The target was a ParB/Sulfiredoxin domain-containing protein from Halomonas, possibly a single domain of it, and the binder was a 90-residue minibinder.

Target sequence: MSVTRYKRIAPQKLHLSPDISPPVRRHLMGSQPLLQNIEHLDQTAIVAAIAMAPPIAYLSESKNLYYCIGNFRSLVLAQHVPDNVSITIALIEPPKKSHIDEICMKNSLLHDMAFGKETKSLPKAMLEAKKLVDARHPDLIASIAPTLKKKIHFLEAMGFNRRIQ

Starting binder sequence: SSDDSDGHPLSVVGRRILYILRQASRSDPGDANDFAEETLFFAYILPNSLSPDEVRRLIRKVRRLKKISSADRRQLLRELRRILRRKERA

Predicted structure:
Amino acid sequence: MSVTRYKRIAPQKLHLSPDISPPVRRHLMGSQPLLQNIEHLDQTAIVAAIAMAPPIAYLSESKNLYYCIGNFRSLVLAQHVPDNVSITIALIEPPKKSHIDEICMKNSLLHDMAFGKETKSLPKAMLEAKKLVDARHPDLIASIAPTLKKKIHFLEAMGFNRRIQ
Amino acid sequence: SSDDSDGHPLSVVGRRILYILRQASRSDPGDANDFAEETLFFAYILPNSLSPDEVRRLIRKVRRLKKISSADRRQLLRELRRILRRKERA
Repeated sequence: MSVTRYKRIAPQKLHLSPDISPPVRRHLMGSQPLLQNIEHLDQTAIVAAIAMAPPIAYLSESKNLYYCIGNFRSLVLAQHVPDNVSITIALIEPPKKSHIDEICMKNSLLHDMAFGKETKSLPKAMLEAKKLVDARHPDLIASIAPTLKKKIHFLEAMGFNRRIQ
Repeated sequence: SSDDSDGHPLSVVGRRILYILRQASRSDPGDANDFAEETLFFAYILPNSLSPDEVRRLIRKVRRLKKISSADRRQLLRELRRILRRKERA
């Protein structure tokens, strides 16, 4: 699977591929983001996050829609972007329909294996990162997520123990 | 102001998912089912981004969705009602 180019599109043009089978779709439904409510993120941060990991999509010329088969977390983020704001996608050649389930499962597993973080140490690591950012760039957290500037709200939004130090 | 919209403003997510469902009603039956299934996908994966009222609005629209079979419509309604019950218990 090879990205041919990056393209900016309107979010309403981006859809989940209809060729993903029900079992694979159910698997994708079970994935939970760390941030429990995406609406904590400012719109510009959402658009930036999508650009960091663009939805992997192919064009259906007959329907004039882009069908996503990878980076599903960014597909989910895209549902929070208003129609008049463009998002970045990673455009691929249309795969064979019979390969779409394999591609989706491979991408899902590789994402977790290669980019997943060890969960036991994550709360303290993220709090330490927040402390470093606040010391050097005191407005940065608020620019990404205006409601999460305070430590307690930051920890709560990700389901962490809000009393850690 | 249309009272058919049932009052409160929709969230960005609510408007987007209702837009997807409107595409189902405008499509040939095969495509209609694809959009209806996509609606369910986002309702499941975005439980915190839809209000109970937005889920109720989805349920009302699906009841009137004649482009999909009544068996598929019943199954979709069953799943959306399960989502609604979960949200109302939270």

The site combined the target's strand around H15 and L16, a helical stretch including R25, L28 and M29, and the helix from L75 to H80 with the loop that follows it. The binder faced it with helix 1, helix 2 and the loop after helix 2. Every structure and every effect on binding described here was computed, not measured. Each trial mutated the parent, meaning the best binder found up to that point.

## Trial 1: V12R/Y19H/E38D

V12R/Y19H/E38D was predicted to impair binding severely. In the parent, binder V12 on helix 1 lay against the target's H80, V81 and P82, and binder Y19 met the target's Q12. On helix 2, E38 hydrogen-bonded to the target's H15 and the backbone of its L16. The variant could not be placed reliably, so its contacts were unknown. A shorter aspartate might have fallen short of the strand, or arginine might have crowded position 12, but the mutations could not be judged separately. The starting design remained the parent.

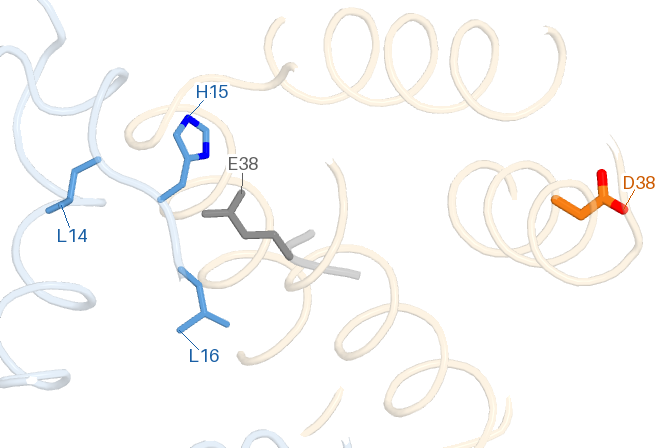
E38D near target L14, H15 and L16, with the variant laid onto the parent's pose and the old side chain in gray, the new one in orange and target residues in blue. The close-ups each come from a single predicted structure, whose polar contacts are dashed; a bond that most other predictions lack is treated as absent in the text.

## Trial 2: F42I

F42I alone caused a large loss in predicted binding and was discarded. Binder F42, on helix 2, had rested against the target's L75 and Q79, and without it no dependable complex emerged. Isoleucine is hydrophobic too, so the site probably needed the reach and flat face of the ring.

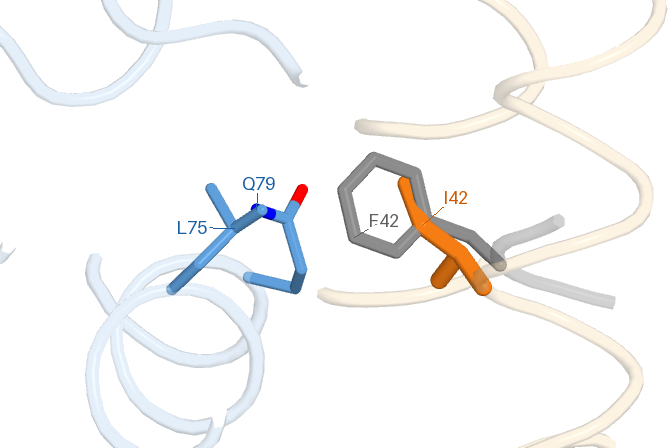
F42I beside target L75 and Q79.

## Trial 3: R16Q/F42L/I45L

R16Q/F42L/I45L was also predicted to weaken binding greatly. From helix 1, binder R16 had touched the target's P11, hydrogen-bonded to the backbone of its A78 and V81, and formed a salt bridge with its D83. Binder I45, on helix 2, had contacted target V76. Glutamine cannot form a salt bridge, and leucine at 42 again removed the ring. Either could have contributed, but with the variant's placement uncertain, no single cause could be assigned. The parent stayed.

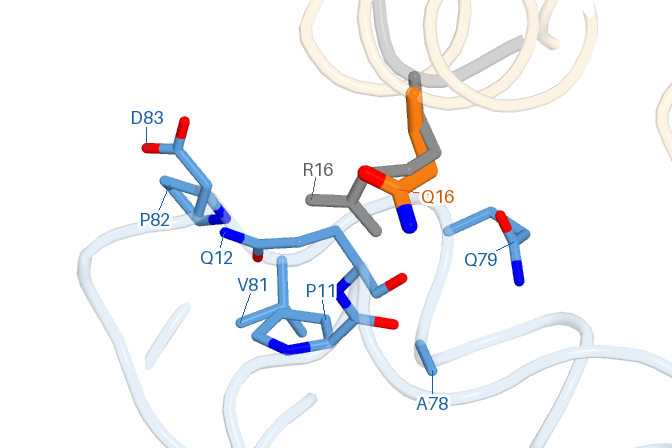
R16Q with nearby target residues, including P11, A78, V81 and D83.

## Trial 4: V13P/I45S/N48K

V13P/I45S/N48K was predicted to improve binding and became the new parent. On binder helix 1, P13 kept the valine's contact with target H80 and also reached Q79. The small, polar S45 still touched target V76, suggesting that a bulky hydrophobe was unnecessary there. In the binder's loop, K48 gave up the asparagine's hydrogen bond to the backbone of target Q36 and instead lay along Q36 and N37. Binder Y19 lost its contact with target Q12. The gain belonged to the set, since no mutation was tested alone.

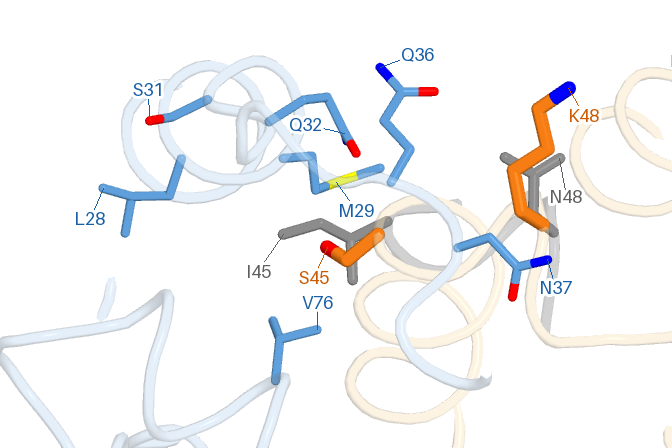
I45S and N48K with surrounding target residues, including M29, Q36, N37 and V76.

## Trial 5: R16A/E38L/F42V

Predicted binding fell sharply with R16A/E38L/F42V, which was dropped. Alanine removed the binder's means of pairing with target D83, leucine could not hydrogen-bond to the target's H15 and L16, and valine offered its L75 and Q79 much less surface than phenylalanine. The variant had no trustworthy position on the target, and the share of each mutation remained unknown.

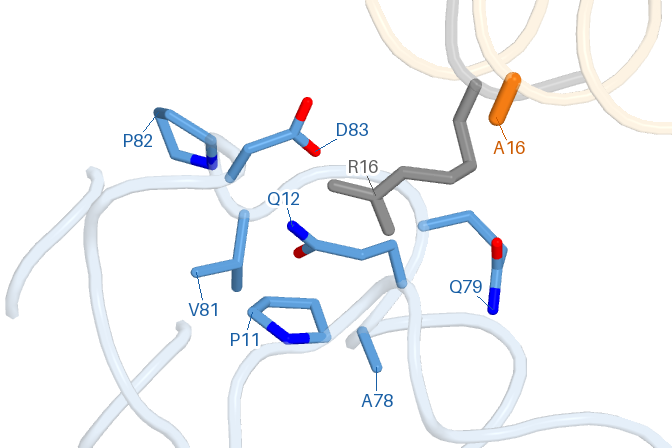
R16A, with the variant laid onto the parent's pose, near target P11, A78, V81 and D83.

## Trial 6: V12T

V12T left predicted binding essentially unchanged. On binder helix 1, threonine kept the contacts with target H80 and V81 but lost the one with P82. It has nearly the shape of valine, which may explain why its hydroxyl was tolerated. The parent kept V12.

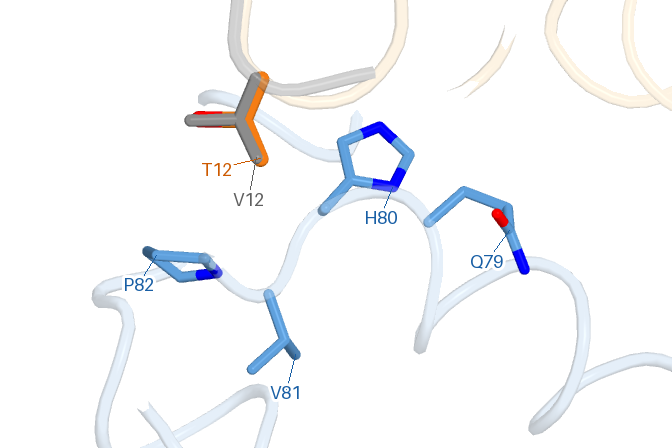
V12T beside target Q79, H80, V81 and P82.

## Trial 7: K48R

K48R made no clear difference to predicted binding. Arginine in the binder's loop lay against the target's Q36 and N37 just as lysine had. Both are long, flexible and positively charged, and this polar patch apparently accepted either. K48 was retained.

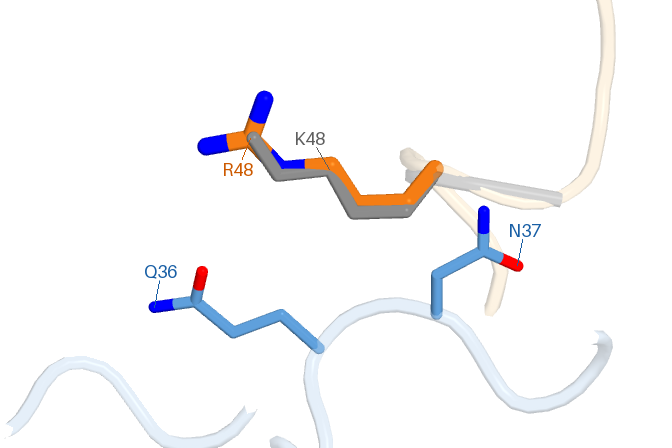
K48R next to target Q36 and N37.

## Trial 8: F41I

With F41I, predicted binding stayed about level. Binder F41, on helix 2, had sat against the target's L16, L28 and M29, and isoleucine kept L16 and M29 while trading L28 for R25. The neighbors adjusted: binder F42 took up contact with target M29 as Y44 lost it, and binder S45 left target V76 to hydrogen-bond with the backbone of M29. Binder I20 also met target H15. This hydrophobic patch seemed able to accommodate a smaller side chain, though with no advantage, so F41 stayed.

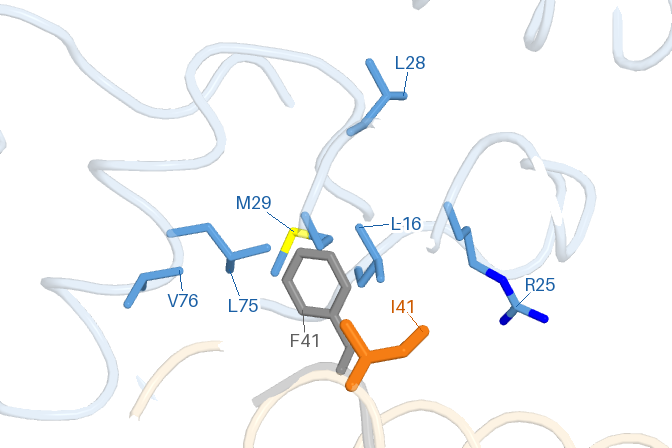
F41I among target L16, R25, L28, M29, L75 and V76.

## Trial 9: F42A

F42A was predicted to impair binding drastically and was not kept. A methyl group on helix 2 could hardly cover the target's L75 and Q79 as the ring had, and the complex could no longer be modelled with confidence. Together with F42I, this suggested that neither a small nor a branched aliphatic side chain could stand in for phenylalanine.

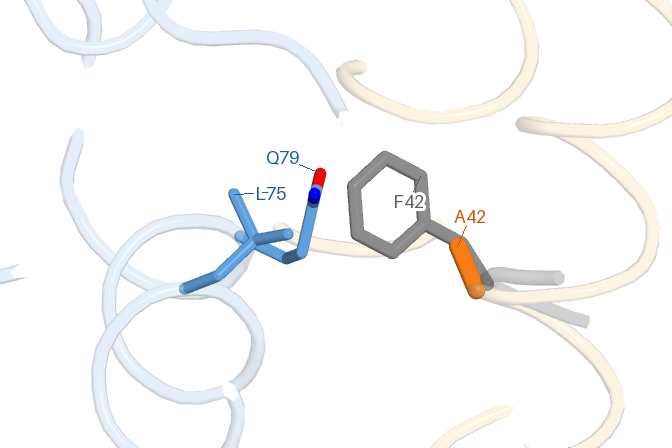
F42A beside target L75 and Q79.

## Trial 10: R16K

R16K weakened predicted binding, and the parent kept its arginine. Binder K16 preserved the salt bridge to target D83 and the hydrogen bond to the backbone of V81, and it touched Q79. However, it lost target P11 and the backbone bond to A78, while binder V12 came away from target V81 and P82. Charge alone was apparently not enough. Arginine's broad guanidinium group can donate hydrogen bonds in several directions, which probably suited the exposed carbonyls at the end of this target helix.

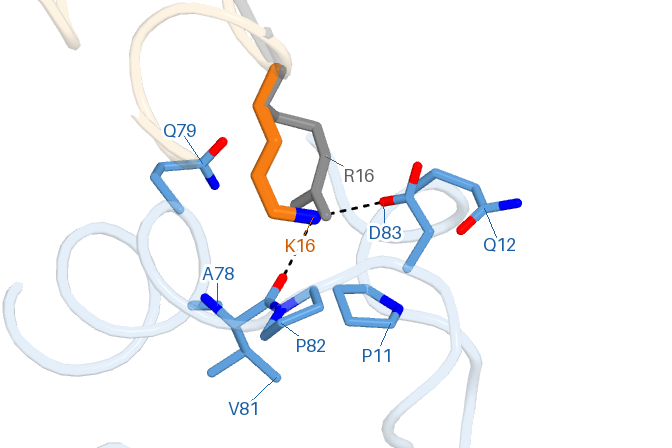
R16K with nearby target residues, including P11, A78, Q79, V81 and D83.

## Trial 11: F41Y

F41Y was neutral for predicted binding. Tyrosine on binder helix 2 kept the target's L16, L28 and M29 and extended to V76, but the added contact brought no evident benefit. As with isoleucine, covering the hydrophobic patch seemed to matter more than exact shape. The parent was unchanged.

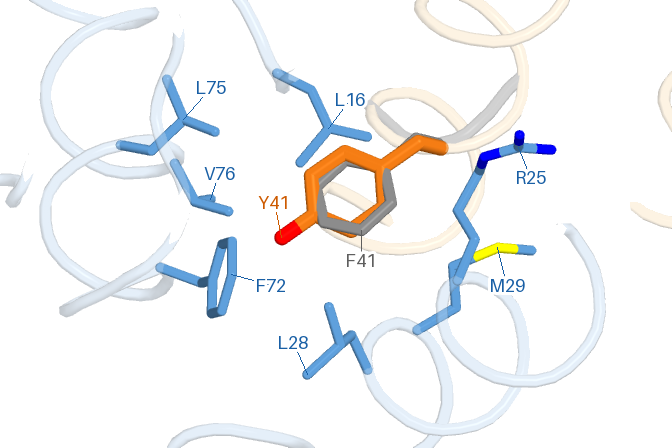
F41Y among target residues including L16, L28, M29 and V76.

## Trial 12: Q23L

Q23L was predicted to improve binding and was carried forward in the new parent. Binder Q23, on helix 1, had made no consistent contact with the target, and leucine only grazed target H15. So faint a contact did not explain the gain. Leucine may have steadied the helix or added a little nonpolar cover at the rim of the interface, but both ideas were conjecture.

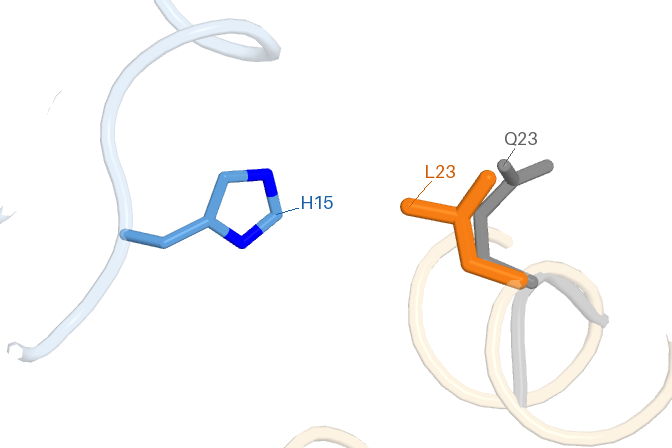
Q23L near target H15.

## Trial 13: E38M

A steep drop in predicted binding followed E38M, and it was rejected. Methionine on binder helix 2 still touched target H15, but lost the hydrogen bond to it, along with the contact and backbone hydrogen bond to L16. A new hydrogen bond from binder R16 to target Q79 did not compensate. This single mutation suggested that the target's strand needed a strong hydrogen-bond acceptor at glutamate's reach. That also fitted the earlier variants carrying the shorter aspartate or the nonpolar leucine, although those had other mutations.

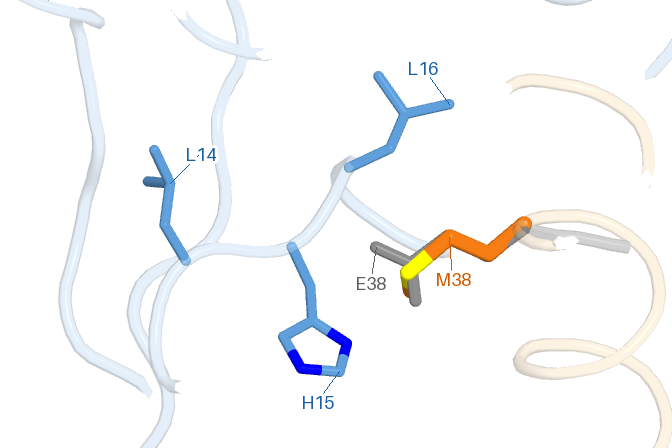
E38M beside target L14, H15 and L16.

## Trial 14: F35Y

F35Y was predicted to impair binding and was set aside. Binder F35, on helix 2, had nestled against the target's H15 and L65, whereas tyrosine only brushed them. Binder L46 gained a contact with target Q79, yet the balance was unfavorable. The added hydroxyl may have been hard to accommodate, displacing the ring from its seat.

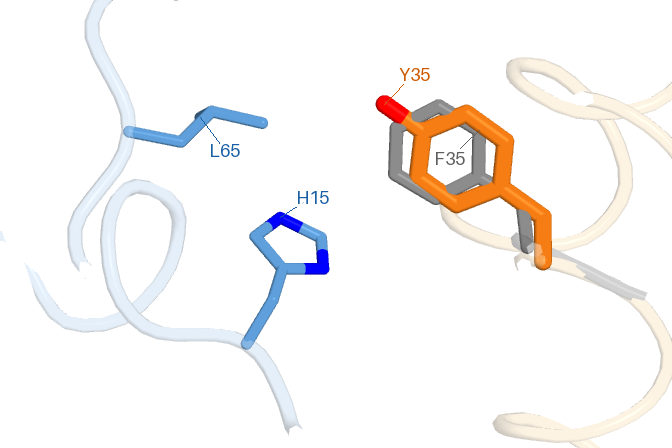
F35Y next to target H15 and L65.

## Trial 15: E88K

E88K had no appreciable effect on predicted binding. The position lay on binder helix 4, and neither side chain made lasting contact with the target, which presumably explained why reversing the charge mattered so little. It was not adopted.

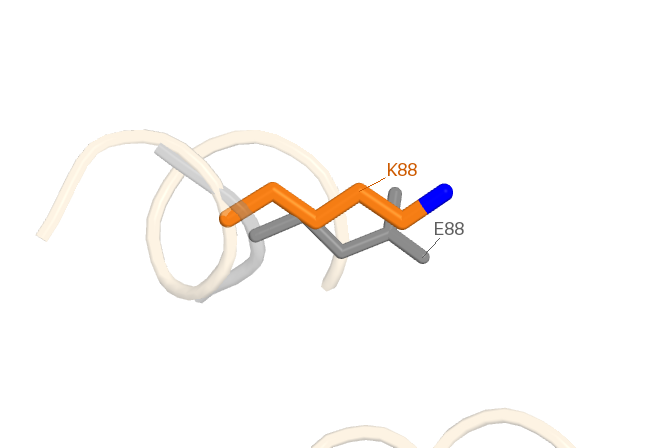
E88K, with no target residue close enough to be drawn.

## Trial 16: P29R

Predicted binding was much the same with P29R. Although the position belonged to binder helix 2, neither proline nor arginine engaged the target steadily, so the new charge seemingly had no partner to act on. The parent kept P29.

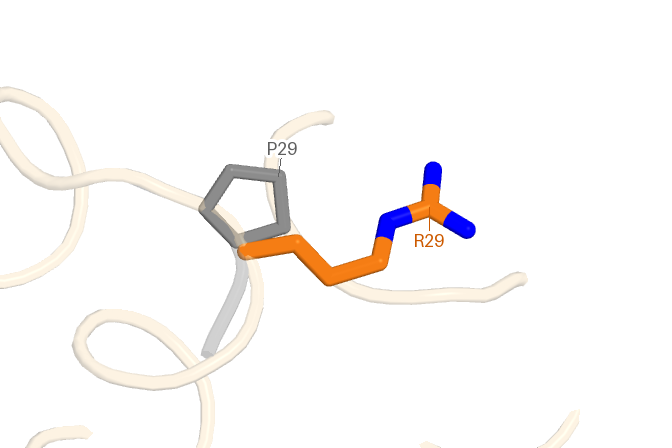
P29R, with no target residue near enough to appear.

## The final design and what the target favors

The best design was the parent established in trial 12, carrying V13P/Q23L/I45S/N48K. It was predicted to bind far better than the starting design, with a confidently modelled interface.

Final binder sequence: SSDDSDGHPLSVPGRRILYILRLASRSDPGDANDFAEETLFFAYSLPKSLSPDEVRRLIRKVRRLKKISSADRRQLLRELRRILRRKERA

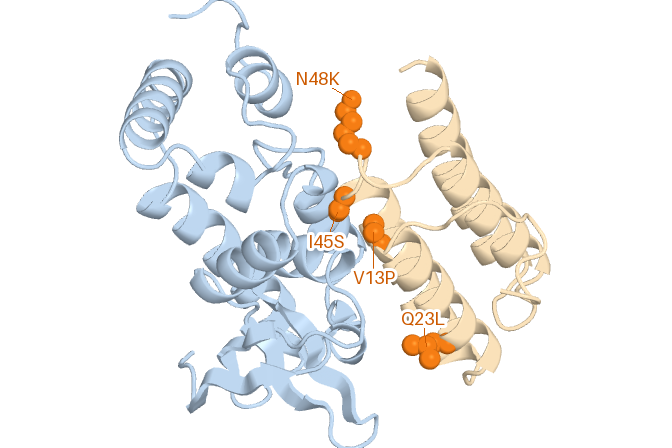
The whole final complex, with the target in pale blue, the binder in pale orange and the side chains that differ from the start as orange spheres.

The predictions favored an interface carried by binder positions 16, 35, 38 and 42. Position 42 called for phenylalanine against the target's L75 and Q79, and position 38 for glutamate to hydrogen-bond with its H15 and the backbone of L16. Position 16 did best with arginine, linking target D83 with the backbone of A78 and V81, and position 35 with phenylalanine against target H15 and L65. The binder's salt bridges from D31 to target K63 and from E37 to target R25 were present at both start and finish, but were never tested.

Elsewhere the predictions allowed more freedom. Binder position 41 accepted phenylalanine, tyrosine or isoleucine over the target's L16 and M29, position 12 took valine or threonine, and position 48 took lysine or arginine. The gains came around the demanding positions, from L23 and from P13, S45 and K48 as a group, while mutations at 29 and 88, which lacked steady contacts, changed little. The substitutions to avoid, on these predictions, were aliphatic residues at 42, nonpolar ones at 38, and even the seemingly conservative lysine at 16 and tyrosine at 35.